Mutating a nanobody against a YaeQ family protein

The starting design was a nanobody (VHH) modelled against the strands of a YaeQ family protein from Gammaproteobacteria. All structures and binding effects here were predicted, and experiments might show something different.

Target: MALKPTIYKAQVELADSDRNHFESLALTIACHPSENLERMAVRLLAYCLQAARGLEFTRGLSSAEEPDLWRHADSGEVEQWIEVGQPEAPRLRKACGKAGEVVVYAFGRSADTWWKLNAEAITALPRIHVWQFDWGEVEALTALIKRTMQLNVSIVGGVLYVDNGSDSVSLEPRPLLSN

Starting design: QVQLQESGGGLVMTGGSLRLSCAVSGRTLKNYPIAWFRQAPGKEREFVSGMNLNTGFTYSADSVKDRFTISRDKTKNTVYLQMNSLKPEDTAVYYCAAVNIGNRSVRYSAESFTYWGQGTQVTVSS

Modelled complex:
Amino acid sequence: MALKPTIYKAQVELADSDRNHFESLALTIACHPSENLERMAVRLLAYCLQAARGLEFTRGLSSAEEPDLWRHADSGEVEQWIEVGQPEAPRLRKACGKAGEVVVYAFGRSADTWWKLNAEAITALPRIHVWQFDWGEVEALTALIKRTMQLNVSIVGGVLYVDNGSDSVSLEPRPLLSN
Amino acid sequence: QVQLQESGGGLVMTGGSLRLSCAVSGRTLKNYPIAWFRQAPGKEREFVSGMNLNTGFTYSADSVKDRFTISRDKTKNTVYLQMNSLKPEDTAVYYCAAVNIGNRSVRYSAESFTYWGQGTQVTVSS
Repeated sequence: MALKPTIYKAQVELADSDRNHFESLALTIACHPSENLERMAVRLLAYCLQAARGLEFTRGLSSAEEPDLWRHADSGEVEQWIEVGQPEAPRLRKACGKAGEVVVYAFGRSADTWWKLNAEAITALPRIHVWQFDWGEVEALTALIKRTMQLNVSIVGGVLYVDNGSDSVSLEPRPLLSN
Repeated sequence: QVQLQESGGGLVMTGGSLRLSCAVSGRTLKNYPIAWFRQAPGKEREFVSGMNLNTGFTYSADSVKDRFTISRDKTKNTVYLQMNSLKPEDTAVYYCAAVNIGNRSVRYSAESFTYWGQGTQVTVSS
């Protein structure tokens, strides 16, 4: 008996001044039964940071063959492959062979340990970028998440400012690698 | 169909102000993303300021965000662009644009918008 995802609906008013990208996003996000709210929140942030035509959420944790988000070229090739969490180096190596660009948004209490264990192997990979969110900042963001929500997301100088009209949080992902 | 008519352009001295109006007809202003764009000679049409009429959220390009304000009057089906502290670099034809895309994402860039007004000239003299 397969567990069902929880469906979140997010209207996100995105103002990304760093990329000159302004967009009213109408998002439907499936939170997998094995996925905690923090992970779903980071997938939402990754969408905002990388917003572009054709970017889409995938089946994520419910499919080992898919990233968390991706974008395809018109030819059908994967232009961008986005992972959240703590993916192991062999998985990232495979992704780099399939996609024009790989982006990782790491988070969690053990993210420093994950990076120490995987950094040498990941640093050897081409066309890969690794970022880390602070765990406390991700936890604070989950307080703004609801099944149906409206969020304002502003990105200025590498900092995301997220508010729901009543409460606000900010997050500054730290760059770990840019190849 | 949505029809857009800009007005309020003209000649103004550096440091001056103008208020542009965009009258919307054909359908009511409810769920339409609406934006102001401008085009200087020899350049591409660029985003200036926009509004999601459903949420009331507004956007402004960095070059104008402290000087220009978008607003609306629901009762008159009209959107405004208040332009203050005008500079010669603001000289352009200003366009009002809208798109009826339903419950879908809308990027505030020229390629996303399907209804356009005829434009109104703003000239800022030194």

Residues were numbered sequentially along each chain, without an antibody numbering scheme. The binder's CDR3 lay along a target strand, with Val106 and Tyr108 pairing backbone to backbone with target Ser24 and Phe22. Beside them, binder Ser105 met target Leu25 and Ala26, and binder Arg107 met target His21 and Glu23. In CDR2, Asn52, Thr55, Phe57 and Tyr59 gathered around target Glu13. From the framework, Phe47 rested against target Phe22, and Asp62 hydrogen-bonded to target Ser17. All mutations were in the binder.

In the Asn100Phe variant, predicted recognition of the target was better than at the start. Neither side chain at this CDR3 position made a lasting target contact, so the contacts did not explain the gain. The variant became the working design.

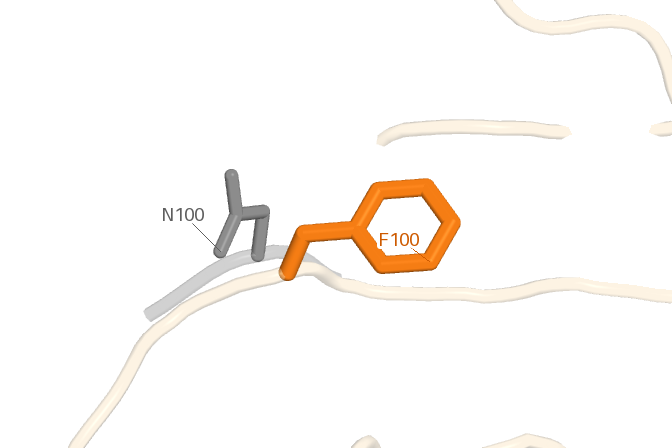
Asn100Phe, with the old side chain gray and the new one orange; target residues, blue in close-ups, were too distant to draw. These views use one predicted model apiece and draw its polar contacts as dashes; a bond that most other predictions lack is treated as absent in the text.

The predicted affinity of the Arg107Trp variant came out far behind the working design. Arginine had lain against target His21 and Glu23, and with tryptophan the binder could not be placed reliably. A broad, rigid ring may have fitted poorly where a flexible chain had been. Arg107 was kept.

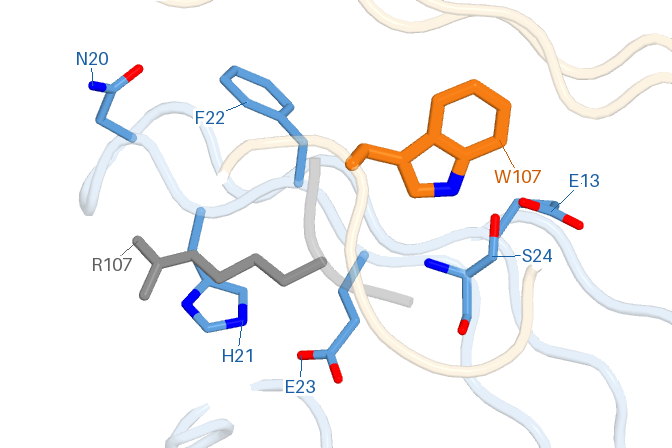
Arg107Trp laid onto the earlier pose, with target His21, Phe22 and Glu23.

For Ile34Met, Asn54Gln and Asn103Gly together, the model expected binding to rise. Positions 34 and 54 had no steady hold on the target before or after, and position 103 only grazed target Ala26 in both forms. The source of the gain was unclear, and all three were carried forward.

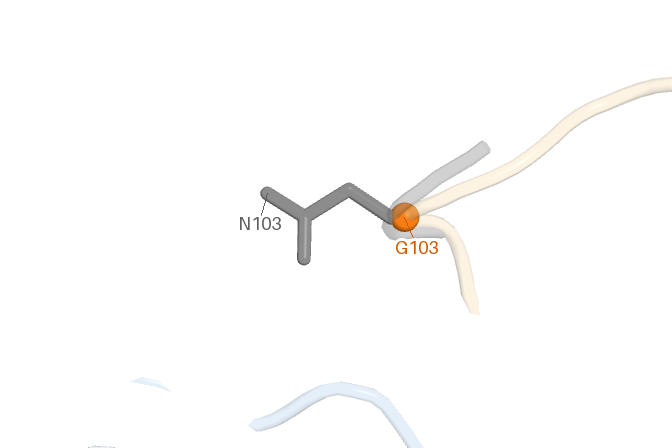
Asn103Gly, with no target residue near enough to draw.

With Leu29Ile and Lys30Asp, the interface was predicted to bind better. These CDR1 positions made no persistent target contact in either form, so any effect of the new shape or reversed charge was presumably indirect. Both joined the working design.

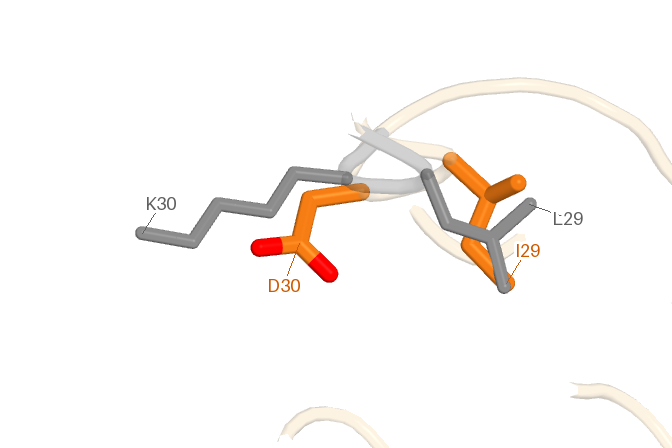
Leu29Ile and Lys30Asp, with no target residue in drawing range.

In the variant combining Thr55Asp, Val106Ile, Arg107Phe and Tyr108Ser, modelled recognition was much poorer, and no dependable pose emerged. Thr55 had hydrogen-bonded to target Glu13, which an aspartate might repel. Serine also removed the Tyr108 ring that had covered target Phe22, Glu23 and Ser24. No single mutation could be blamed, and the set was dropped.

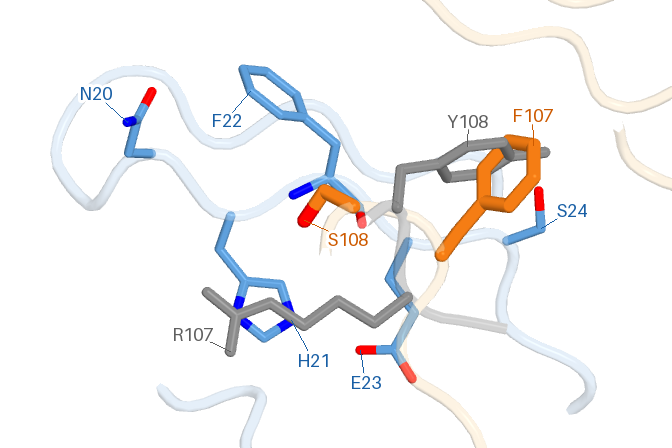
Arg107Phe and Tyr108Ser laid onto the earlier pose, with target Asn20 through Ser24.

The computed affinity of the variant with Pro33Ala, Leu53Ala, Ile101Leu and Ser109Ile came out ahead of the working design. None of these positions engaged the target steadily, before or after. The loops may have settled more favorably, although the contacts offered no explanation. All four were retained.

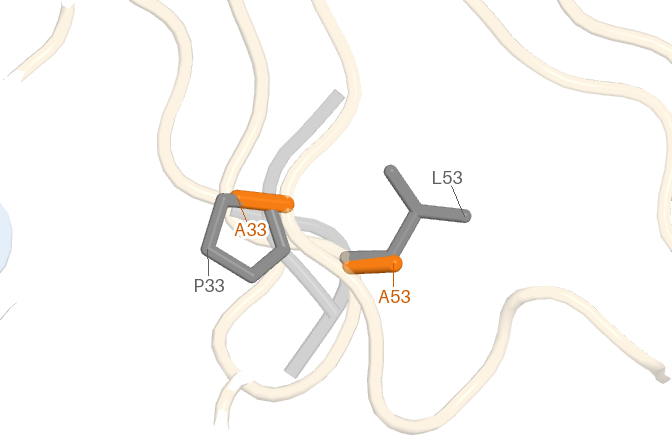
Pro33Ala and Leu53Ala, with no target residue close enough to show.

For Thr55Val, Arg104Lys and Tyr108His, the model expected binding to fall sharply, and the pose became uncertain. Valine resembles threonine in shape but lacks its hydroxyl, which probably cost the hydrogen bond to target Glu13. The shorter histidine may also have missed the bond that Tyr108 made to target Ser24. Arg104 had only skimmed the target. The working design stood.

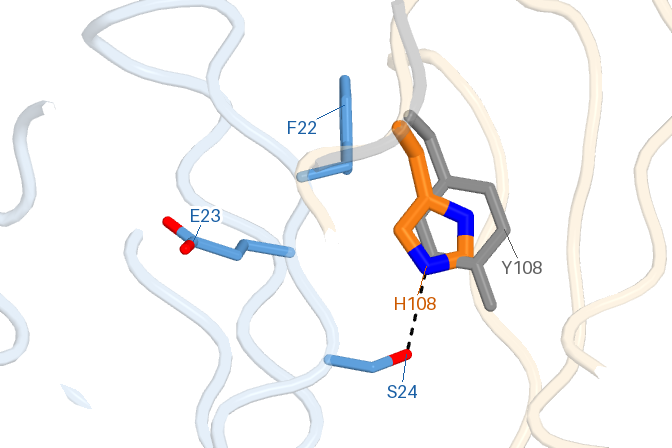
Tyr108His beside target Phe22, Glu23 and Ser24.

With Phe57Asp and Gly103Asp, the interface was predicted to bind far worse, with no convincing placement of the binder. Phe57 had leaned on target Glu13 and Asn152, so aspartate plausibly removed packing and brought like charges together. Gly103 had hardly reached target Ala26, but its flexibility could also have mattered. Neither mutation was kept.

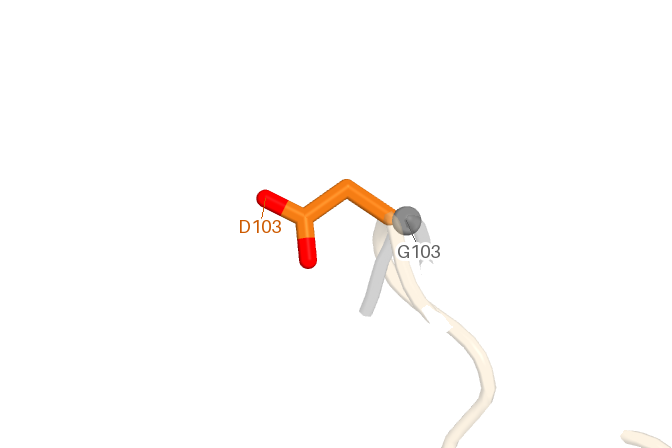
Gly103Asp laid onto the earlier pose, with no target residue near enough to draw.

In the Ser105Ile and Arg107Ser variant, predicted recognition was much poorer, and the model did not settle on a pose. Ser105 had sat against target Leu25 and hydrogen-bonded to the backbone of target Ala26. Isoleucine offered bulk without a hydroxyl, while serine at 107 was probably too short to cover target His21 and Glu23. The pair was discarded.

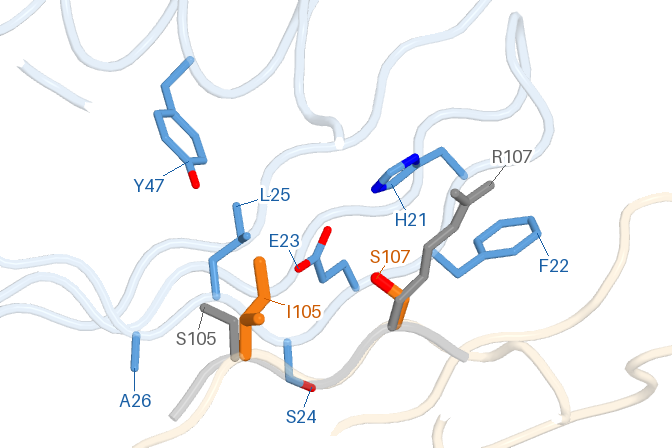
Ser105Ile and Arg107Ser laid onto the earlier pose, with target His21 through Ala26.

The modelled affinity of the variant with Asn31Asp, Tyr32Met, Tyr108Met and Thr114Asp came out behind the working design. Of these positions, only 108 steadily touched the target. Methionine kept the backbone pairing and packing with target Phe22 but lost the contact with Glu23 and the hydrogen bond to Ser24. Binder Tyr59 also gave up target Ala15 and its bond to the Leu14 backbone, while gaining packing against Glu23. This suggested that the Tyr108 ring helped position Tyr59. The variant was set aside.

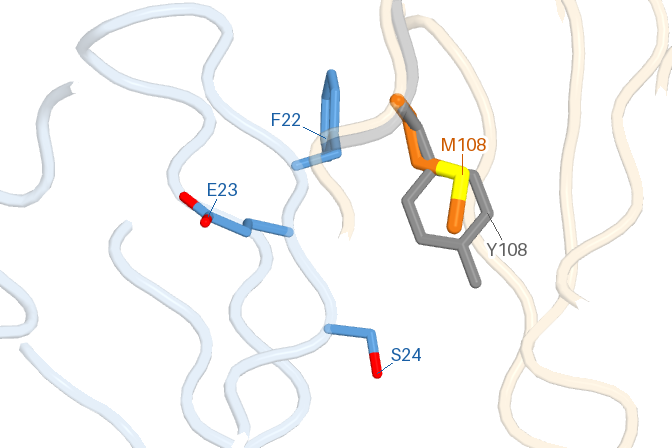
Tyr108Met beside target Phe22, Glu23 and Ser24.

For Tyr59Met and Tyr108Leu, the model expected binding to fall. Met59 still lay against target Glu13, Ala15 and Phe22, but tyrosine's hydrogen bonds to Glu13, Ser24 and the backbone of Leu14 and Glu23 were gone. Leu108 held on only to target Phe22, and binder Thr55 lost target Glu13. Binder Phe57 gained packing with target Gln150, Leu151 and Asn164, apparently too little to offset the lost polar network. Both tyrosines stayed.

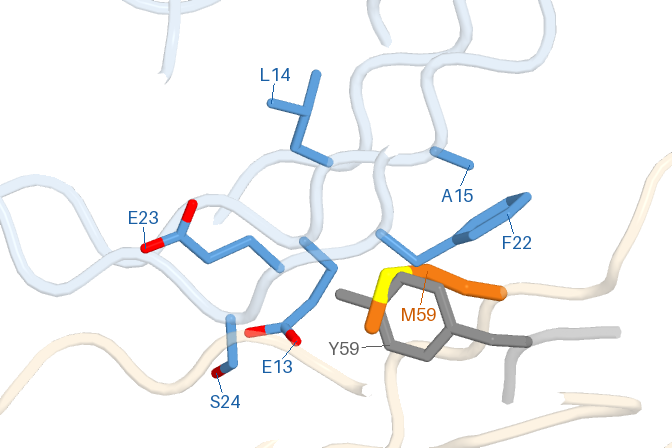
Tyr59Met among target Glu13, Leu14, Ala15, Phe22, Glu23 and Ser24.

With Asn31Asp, Gln54Glu, Arg107Glu and Ala110Pro, the interface was predicted to bind much worse. The binder shifted, and Glu107 left target His21 and Glu23 for target Gly108 and the backbone of Arg109 and Ser110. Repulsion from target Glu23 was a plausible cause, though the proline or the other added negative charges could have contributed without touching the target. None was adopted.

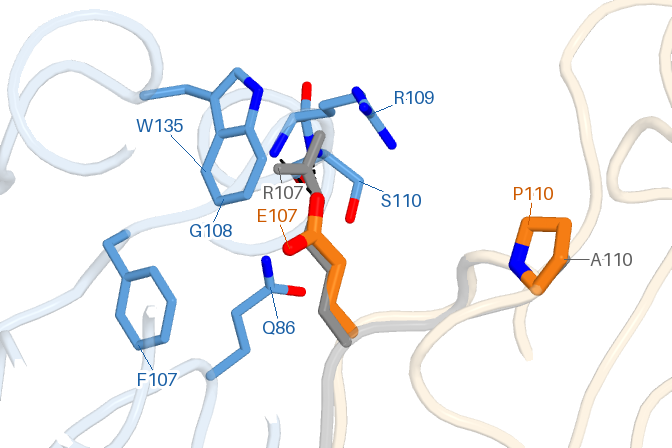
Arg107Glu and Ala110Pro, with the old binder laid onto the new pose near target Gly108, Arg109 and Ser110.

In the Arg104Lys and Ser105Trp variant, computed recognition was far poorer, and the binding geometry was unreliable. Arg104 had merely brushed target Ser24 and Ala26, and lysine preserved its charge. The likelier cause was tryptophan crowding the spot where serine had met target Leu25 and Ala26, although the effects were not separated. The working design was unchanged.

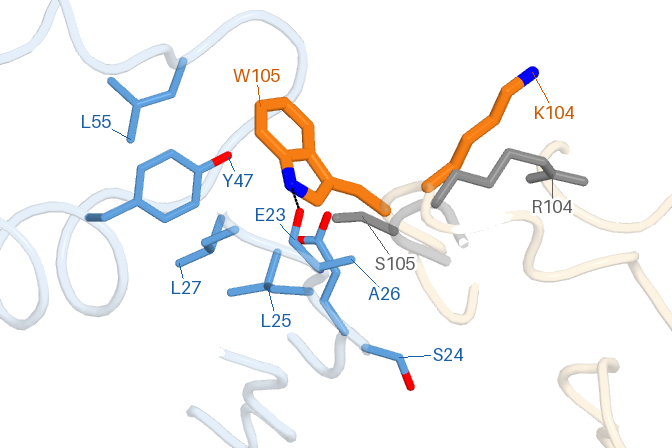
Ser105Trp and Arg104Lys near target Ser24, Leu25, Ala26 and Tyr47.

The predicted affinity of the Arg107Ile variant came out about even with the working design. Isoleucine lost the hydrogen bond to target His21 but still packed against His21 and Glu23, and it reached target Arg53. Binder Tyr108 added packing against target Ser24. The positive charge therefore seemed dispensable when a suitably shaped side chain preserved the packing. With no clear gain, Arg107 remained.

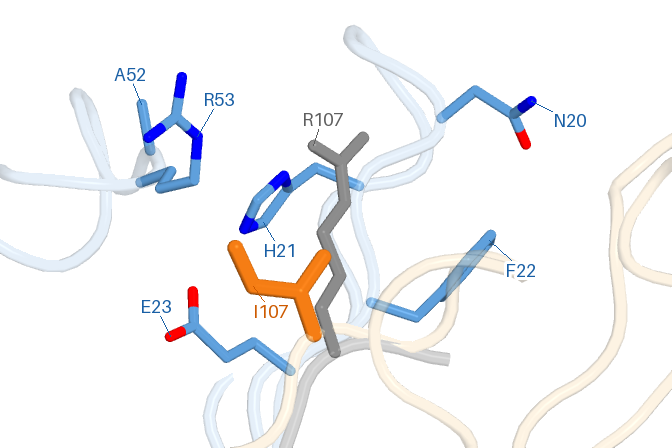
Arg107Ile beside target His21, Glu23 and Arg53.

For Asn52Arg, Phe57Tyr, Val106Lys and Arg107Asn, the model expected binding to drop steeply and found no trustworthy pose. Asn52 had hydrogen-bonded to target Glu13 and Ser24, a compact arrangement that a long arginine might disrupt. The other three mutations also replaced contacting residues, so the cause stayed unresolved. All were dropped.

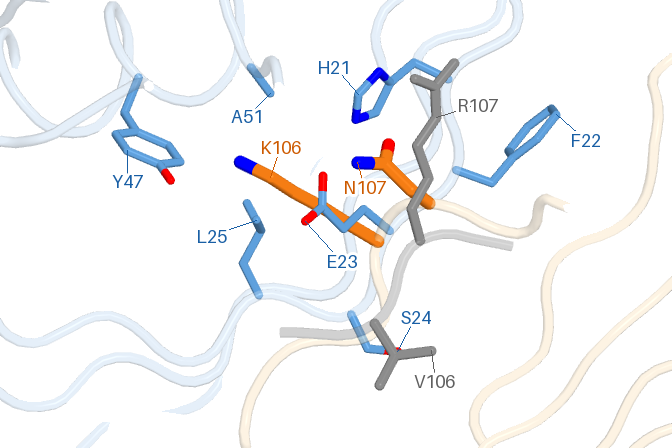
Arg107Asn and Val106Lys laid onto the earlier pose, with target His21 through Leu25.

With Asn52Gln and Ser105Leu, the interface was predicted to bind far worse, leaving the binder's position in doubt. Glutamine kept the amide but may have overshot target Glu13 and Ser24. Leucine put nonpolar bulk where serine had bonded to the backbone of target Ala26. Either could have been responsible, and neither was retained.

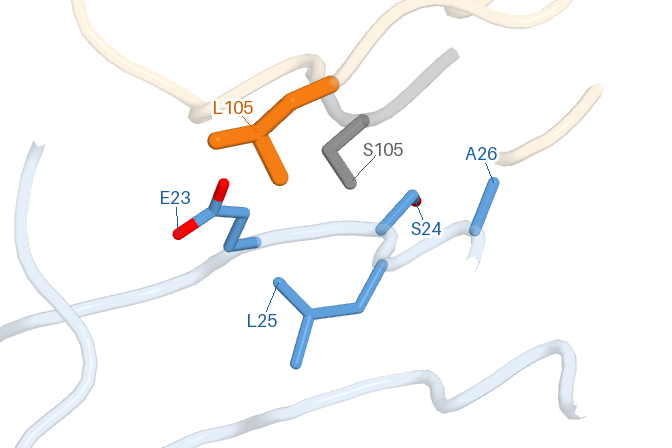
Ser105Leu laid onto the earlier pose, with target Glu23 through Ala26.

In the Arg104Ser variant, predicted recognition was essentially intact. Serine, like arginine, made only glancing contact with target Ser24 and Ala26, suggesting that neither length nor charge contributed much here. The working design kept Arg104.

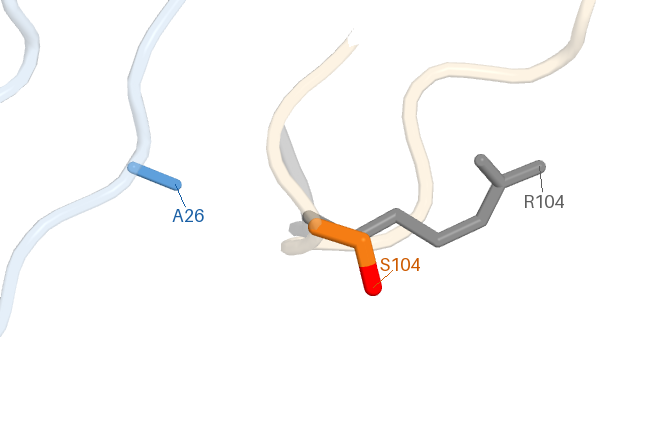
Arg104Ser near target Ala26.

The best design overall carried Leu29Ile, Lys30Asp, Pro33Ala, Ile34Met, Leu53Ala, Asn54Gln, Asn100Phe, Ile101Leu, Asn103Gly and Ser109Ile. It was predicted to bind far better than the start, with a confidently modelled interface. Its steady contacts were the same as the starting ones and so did not explain the improvement.

Final design: QVQLQESGGGLVMTGGSLRLSCAVSGRTIDNYAMAWFRQAPGKEREFVSGMNAQTGFTYSADSVKDRFTISRDKTKNTVYLQMNSLKPEDTAVYYCAAVFLGGRSVRYIAESFTYWGQGTQVTVSS

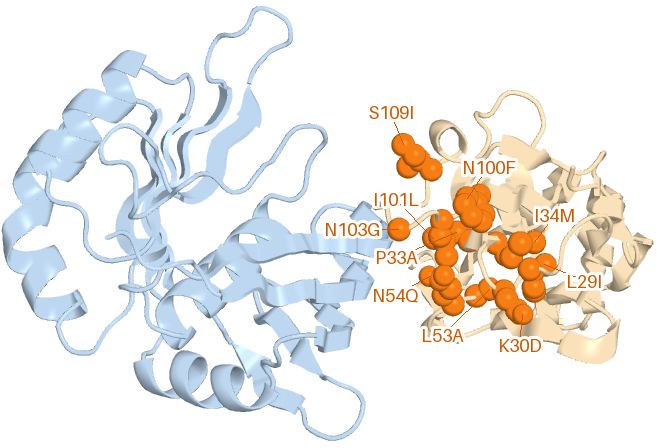
The final complex, with the target pale blue, the binder pale orange and side chains that differ from the start as orange spheres.

The predictions favored a binder that paired its CDR3 backbone, at 106 and 108, with target Phe22 and Ser24, and surrounded target Glu13 with hydrogen-bonding groups. They preferred short polar side chains at binder 52 and 55, phenylalanine at 57, a small serine at 105, and tyrosines at 59 and 108 for both packing and hydrogen bonds. These preferences were inferred from combined mutations, and the framework contacts of Phe47 and Asp62 went untested. Position 107 accepted arginine or isoleucine, and 104 accepted arginine or serine. The predictions went against tryptophan at 107, and against variants with bulk at 105, longer side chains at 52, either tyrosine replaced, or acids at 55, 57 or 107. They favored leaving the contacting residues intact and varying the loop positions around them.